# A nanobody against a YgiT-type zinc finger protein

The target is a YgiT-type zinc finger domain-containing protein from Cyanophyceae: MLPISQCIICSGNLKEQKLTEIVRGAGNTATLTVEALVCQKCGERYYHADVVRKLEEIKAKLERQDTDDFVLVGQSFSVN

The starting nanobody is: QVQLQESGGGLVQAGGSLRLSCAASGNTSGIFFMGWYRQAPGKERELVAGIFSDGSTKYADSVKGRFTISRDNAKNTVYLQMNSLKPEDTAVYYCAVGSYSPSLGLLGVFYWGQGTQVTVSS

The site spans the target's N-terminal loop (P3, I4, I8), a strand (E44 to H48) and the following helix. The nanobody's CDR3 pairs backbone to backbone with target Y47 and reaches onto the helix, while its CDR1, CDR2 and framework cover the loop. Numbering is sequential along each chain.

All structures and binding changes here are computed, and none is confirmed by measurement. Each step builds on the best design so far, and only improvements are carried forward.

## CDR2 and the strand-facing part of CDR3

The first step models F52I and K58S in CDR2 with L106F in CDR3, and they appear to impair binding. The original residues meet target I8, S11 and Y47, respectively. The variant cannot be placed reliably, so the damage is hard to locate.

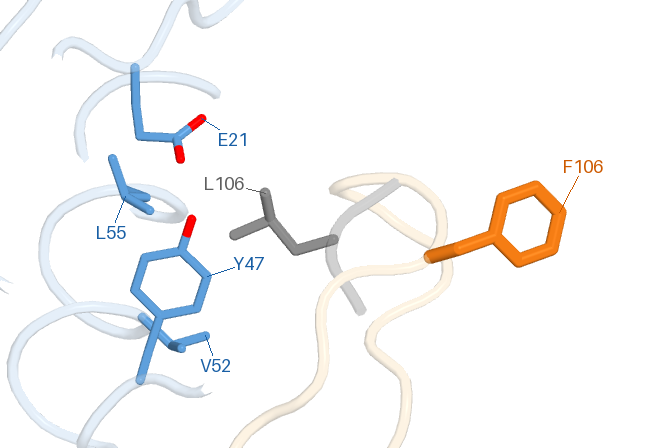
L106F near target E21, Y47, V52 and L55, with the old side chain gray, the new one orange and target residues blue. Dashes in these pictures mark polar contacts in a single prediction; only those that persist from model to model count as bonds in the text.

Engineered into the starting design, Y111L is predicted to loosen binding. The CDR3 tyrosine rests on target A49. Its ring may matter there, although the leucine variant gives no trustworthy structure to inspect.

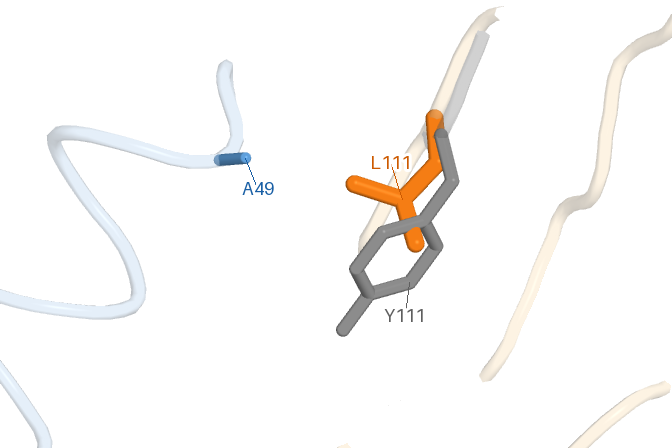
Y111L beside target A49.

For G98F, G108N and F110L in CDR3, the predicted consequence is a large gain. F98 packs against target I4, I8 and Y46, where glycine made no lasting contact. N108 keeps the pairing with target Y47, lies against Y46 and hydrogen-bonds to E44 and the R45 backbone. L110 trades target I8 for I4 and adds a backbone bond to A49. Hydrophobic filling and polar bonding plausibly both contribute, and all three substitutions are kept.

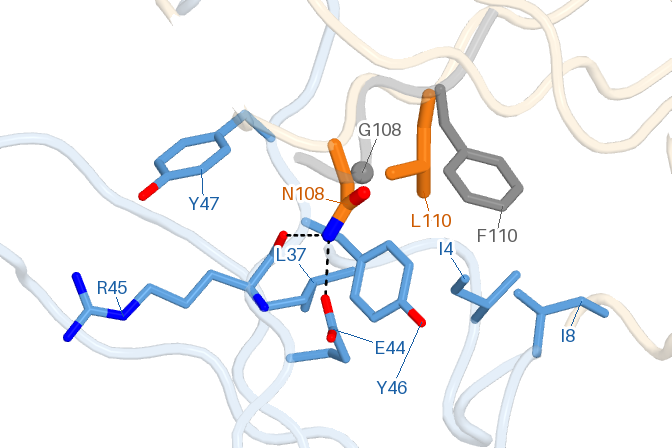
F110L and G108N among target I4, I8 and E44 to Y47.

## Between the target's loop and helix

Modeled next are L104N, N108F and V109F, which appear to impair binding severely. N104 gives up the leucine's hold on target L55, E56 and K59, as one might expect of a polar replacement. F108 stays paired with the strand but cannot hydrogen-bond to the target's E44 side chain. F109 adds contact with target Y47, apparently too little to compensate.

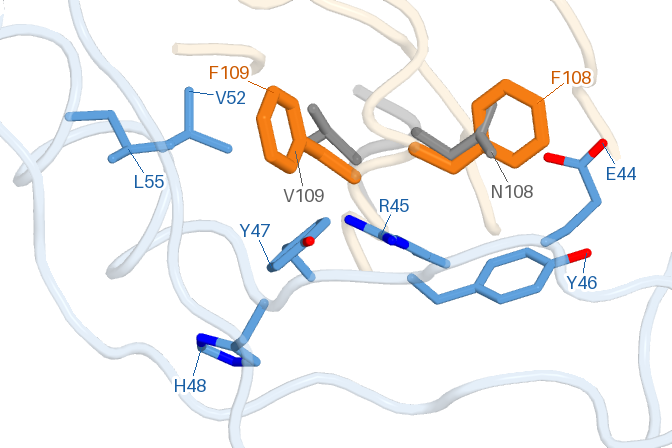
N108F and V109F along target E44 to H48, V52 and L55.

Introduced together, F98T, S101H and L104Y greatly weaken predicted binding. H101 gains a hydrogen bond to target E56, but T98 retains only target Y46, and Y104 only target K59. Lost packing on both loop and helix probably outweighs the new contacts.

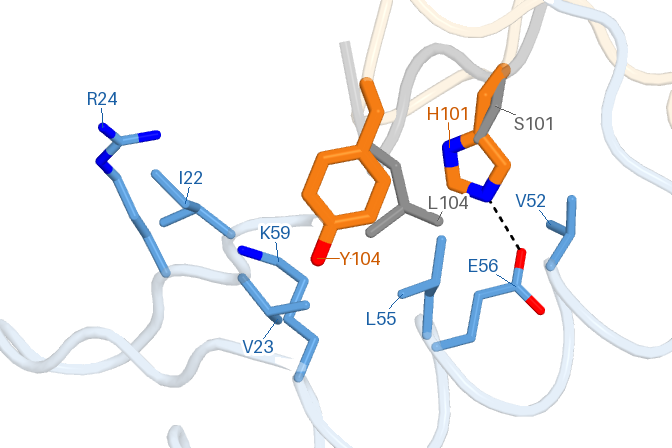
L104Y and S101H near target V23, V52, L55, E56 and K59.

With F98W and L107V, the computed result is a large loss. Both positions keep their partners, yet binder L110 loses its backbone bond to target A49, and binder W112 leaves target P3. The larger indole may displace its neighbors, though the shorter valine could also be responsible.

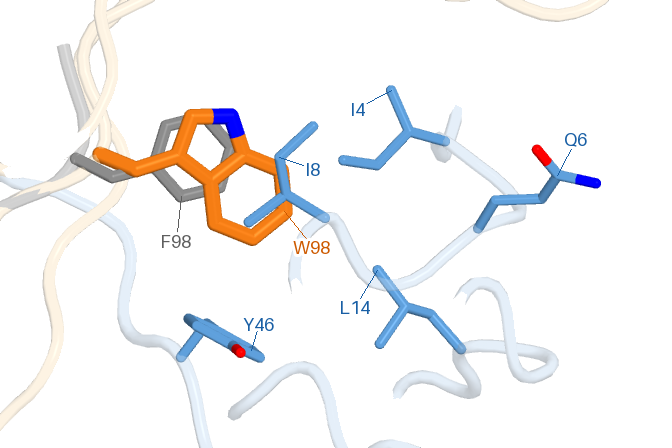
F98W among target I4, I8 and Y46.

Here the model carries N108G and V109K, and binding appears to suffer badly. No reliable complex emerges. Glycine removes the side chain that bonds to target E44, and lysine puts a charge where valine packed against target V52, so either could be costly.

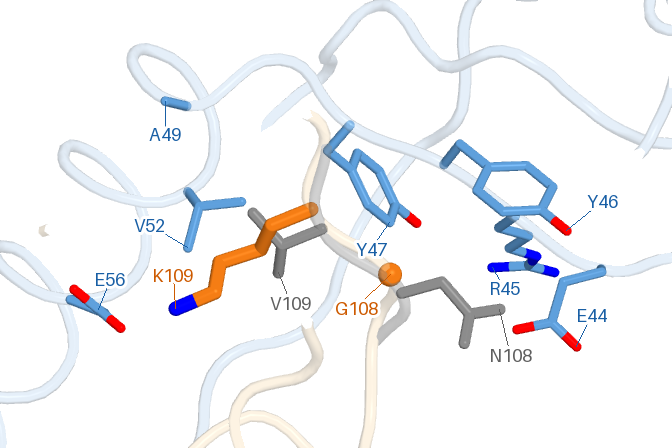
N108G and V109K near target E44, Y46, Y47 and V52.

Built into the best design so far, F98M and Y111R are predicted to loosen binding sharply. M98 holds target I8 and Y46 but releases I4. R111 still covers target A49, though its positive charge now sits near target R53, which likely repels it.

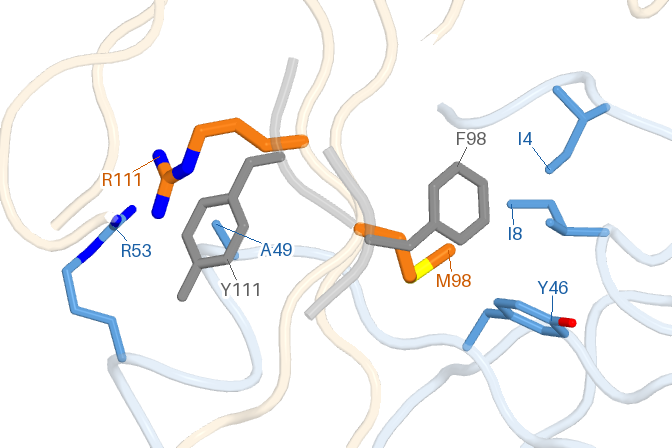
F98M and Y111R with target I4, I8, Y46, A49 and R53.

## CDR1, CDR2 and the strand edge

For F33L alone, in CDR1, the prediction is a large loss. Leucine still reaches target I8, but binder F52, L110 and W112 lose their contacts with target I8, I4 and P3, respectively. The phenyl ring seems to support packing along the whole loop.

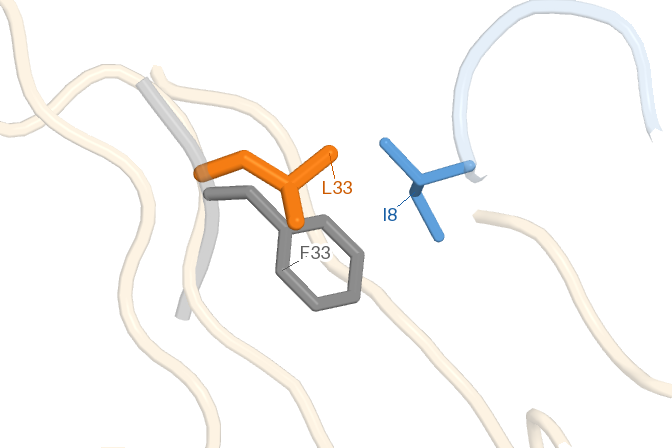
F33L beside target I8.

This step models L104F, N108D and V109T in CDR3, and they appear to impair binding. F104 adds contact with target V23, and T109 with target A49. D108, however, sets a carboxylate beside target E44, and replacing a hydrogen bond with repulsion is a plausible cause.

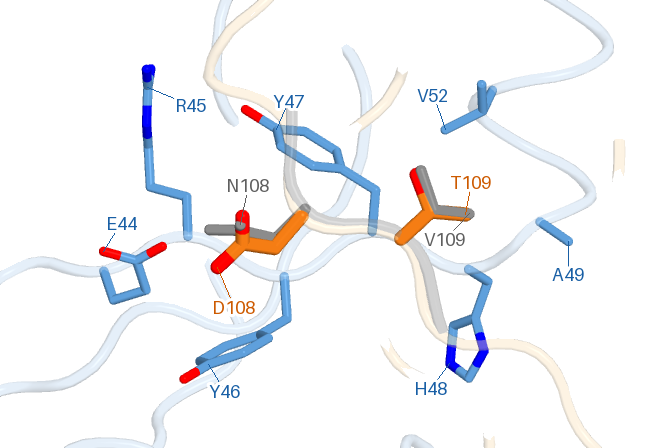
N108D and V109T along target E44 to A49 and V52.

Placed in CDR2, S56R leaves predicted binding about the same. Neither serine nor arginine engages the target consistently, which fits the indifference. The substitution is not kept.

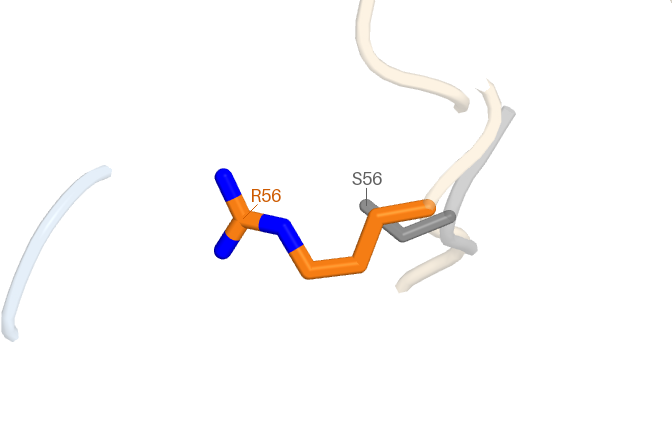
S56R, with no target residue close enough to draw.

F98Y and N108S make essentially no difference to computed complex formation. Y98 still offers a ring to target I8 and Y46, and the S108 hydroxyl hydrogen-bonds to target E44. Some surrounding contacts shift, but the important chemistry seems preserved. The design keeps F98 and N108.

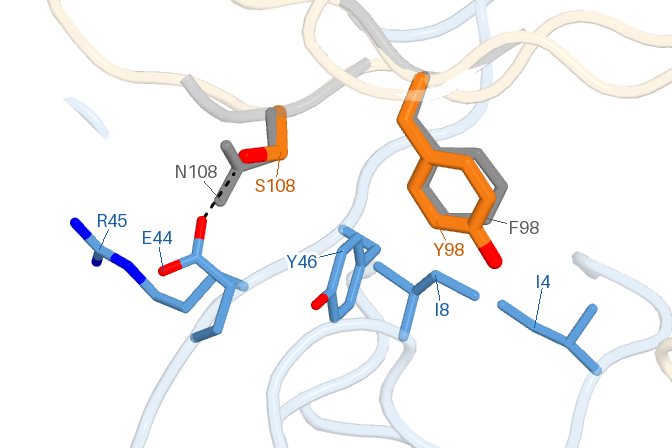
N108S and F98Y with target I4, I8, E44, R45 and Y46.

What is modeled in this case is F32Y in CDR1, and it appears to enhance binding. Phenylalanine grazes target I8 and I9, while tyrosine grazes I8 and Y46. Binder L104 gains target V52, but hydrogen bonds to the target backbone at R45 and A49 disappear. These contacts do not readily explain the gain. Y32 is carried forward.

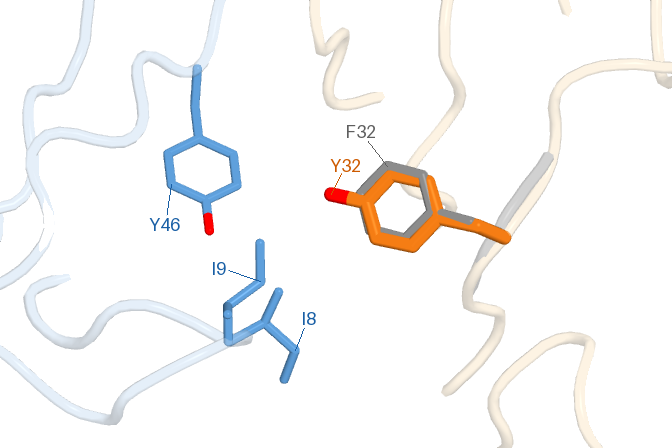
F32Y near target I8, I9 and Y46.

## Along CDR3

Added to this new background, F98A, L107R and L110F weaken predicted binding. A98 only brushes target I8, and R107 loses the leucine's packing against target Y47. F110 spreads over target L2, I4, I8 and Y46, but apparently cannot make up for those losses.

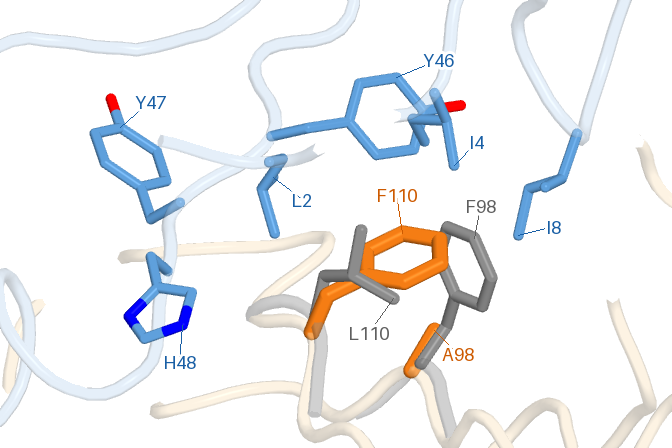
L110F and F98A among target L2, I4, I8 and Y46.

For F33I in CDR1 with Y100F and V109G, the computed consequence is a loss. I33 still meets target I8, F100 loses a glancing contact with target E44, and G109 scarcely reaches target V52. Removing the valine side chain or the CDR1 ring could each account for it.

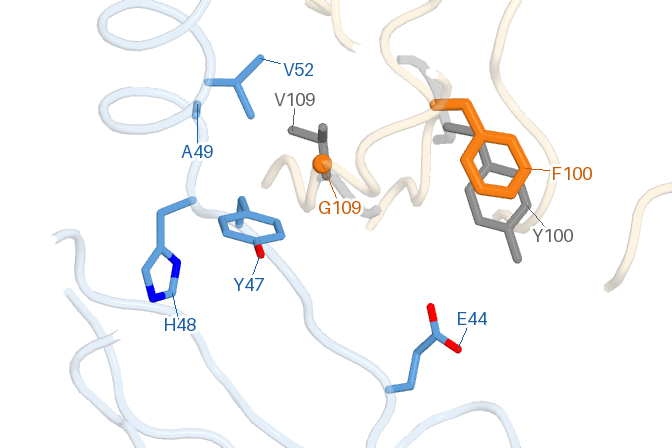
V109G and Y100F near target E44, Y47 and V52.

When F98V and Y111K are modeled, binding appears much poorer. V98 still touches target I8 and Y46, though with less surface to offer, and K111 comes away from target A49. The loss of either aromatic ring may be to blame.

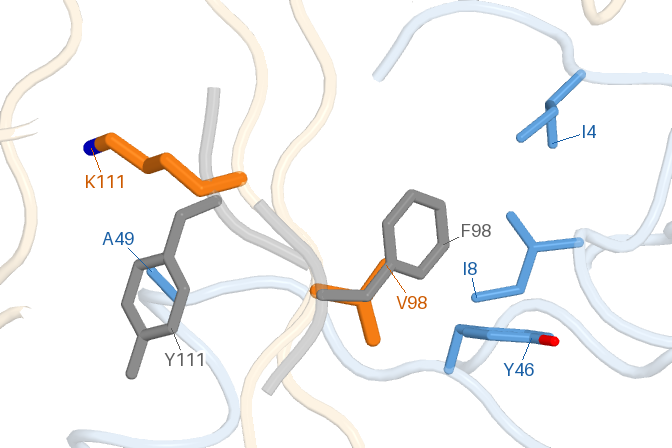
F98V and Y111K with target I4, I8, Y46 and A49.

Engineered into the best design so far, Y32F, Y100I and V109Q greatly loosen predicted binding. The reversion undoes the earlier CDR1 gain, I100 makes no stable contact, and Q109 presents a polar amide near hydrophobic target V52. Their separate costs cannot be resolved.

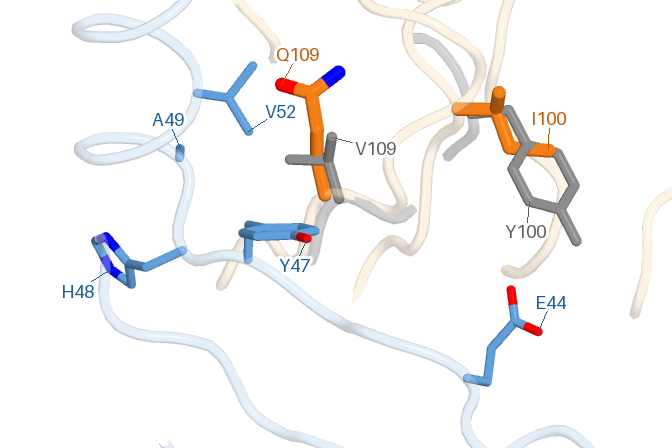
V109Q and Y100I near target E44, Y47, A49 and V52.

For S103R and L107R, the predicted consequence is a gain. Where serine hydrogen-bonded to target E56, R103 forms salt bridges with target E56 and E63 and lies along K59. R107 exchanges packing on target Y47 for a salt bridge to target E44, while binder L106 settles onto Y47. Charge complementarity is the likely reason, though R107 also appeared in a losing combination without that bridge. Both substitutions are kept.

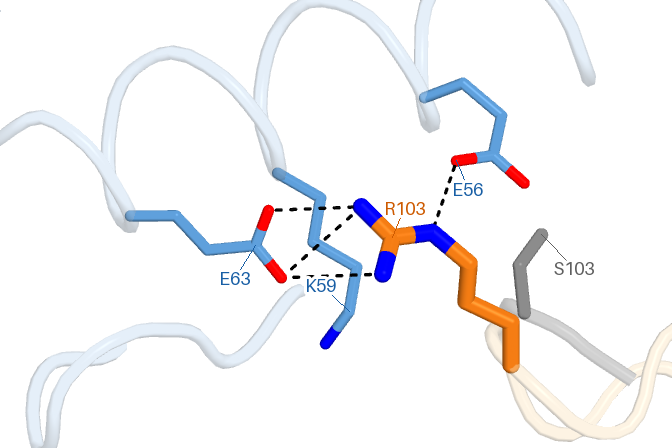
S103R with target E56, K59 and E63.

## What the target asks of a binder

The best design overall carries F32Y, G98F, S103R, L107R, G108N and F110L, and is predicted to bind far better than the start.

Its sequence is: QVQLQESGGGLVQAGGSLRLSCAASGNTSGIYFMGWYRQAPGKERELVAGIFSDGSTKYADSVKGRFTISRDNAKNTVYLQMNSLKPEDTAVYYCAVFSYSPRLGLRNVLYWGQGTQVTVSS

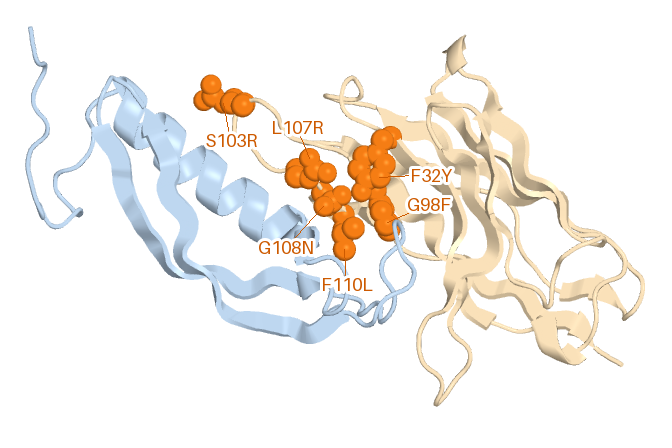
The final complex, with the target pale blue, the nanobody pale orange and side chains that differ from the start as orange spheres.

The predictions favor hydrophobic cover over target I4, I8 and Y46. On the binder, that means phenylalanine at 33 and a single aromatic ring at 98, with L110 alongside and tyrosine preferred at 32. Every combination that replaces F98 with a nonaromatic residue or tryptophan fares worse, though none tests that position alone.

Along the strand, the models favor backbone pairing from binder positions 108 and 110, with a small, neutral hydrogen-bond donor at 108 facing target E44. Against the helix, they favor keeping binder L104, V109 and Y111. Arginines at binder 103 and 107, introduced together, complement target E56, E63 and E44.

Charge appears to help only where it finds a partner. The predictions argue against an acid beside target E44, a base beside target R53, polar replacements for binder L104 or V109, and removing the rings at binder 33, 98 and 111.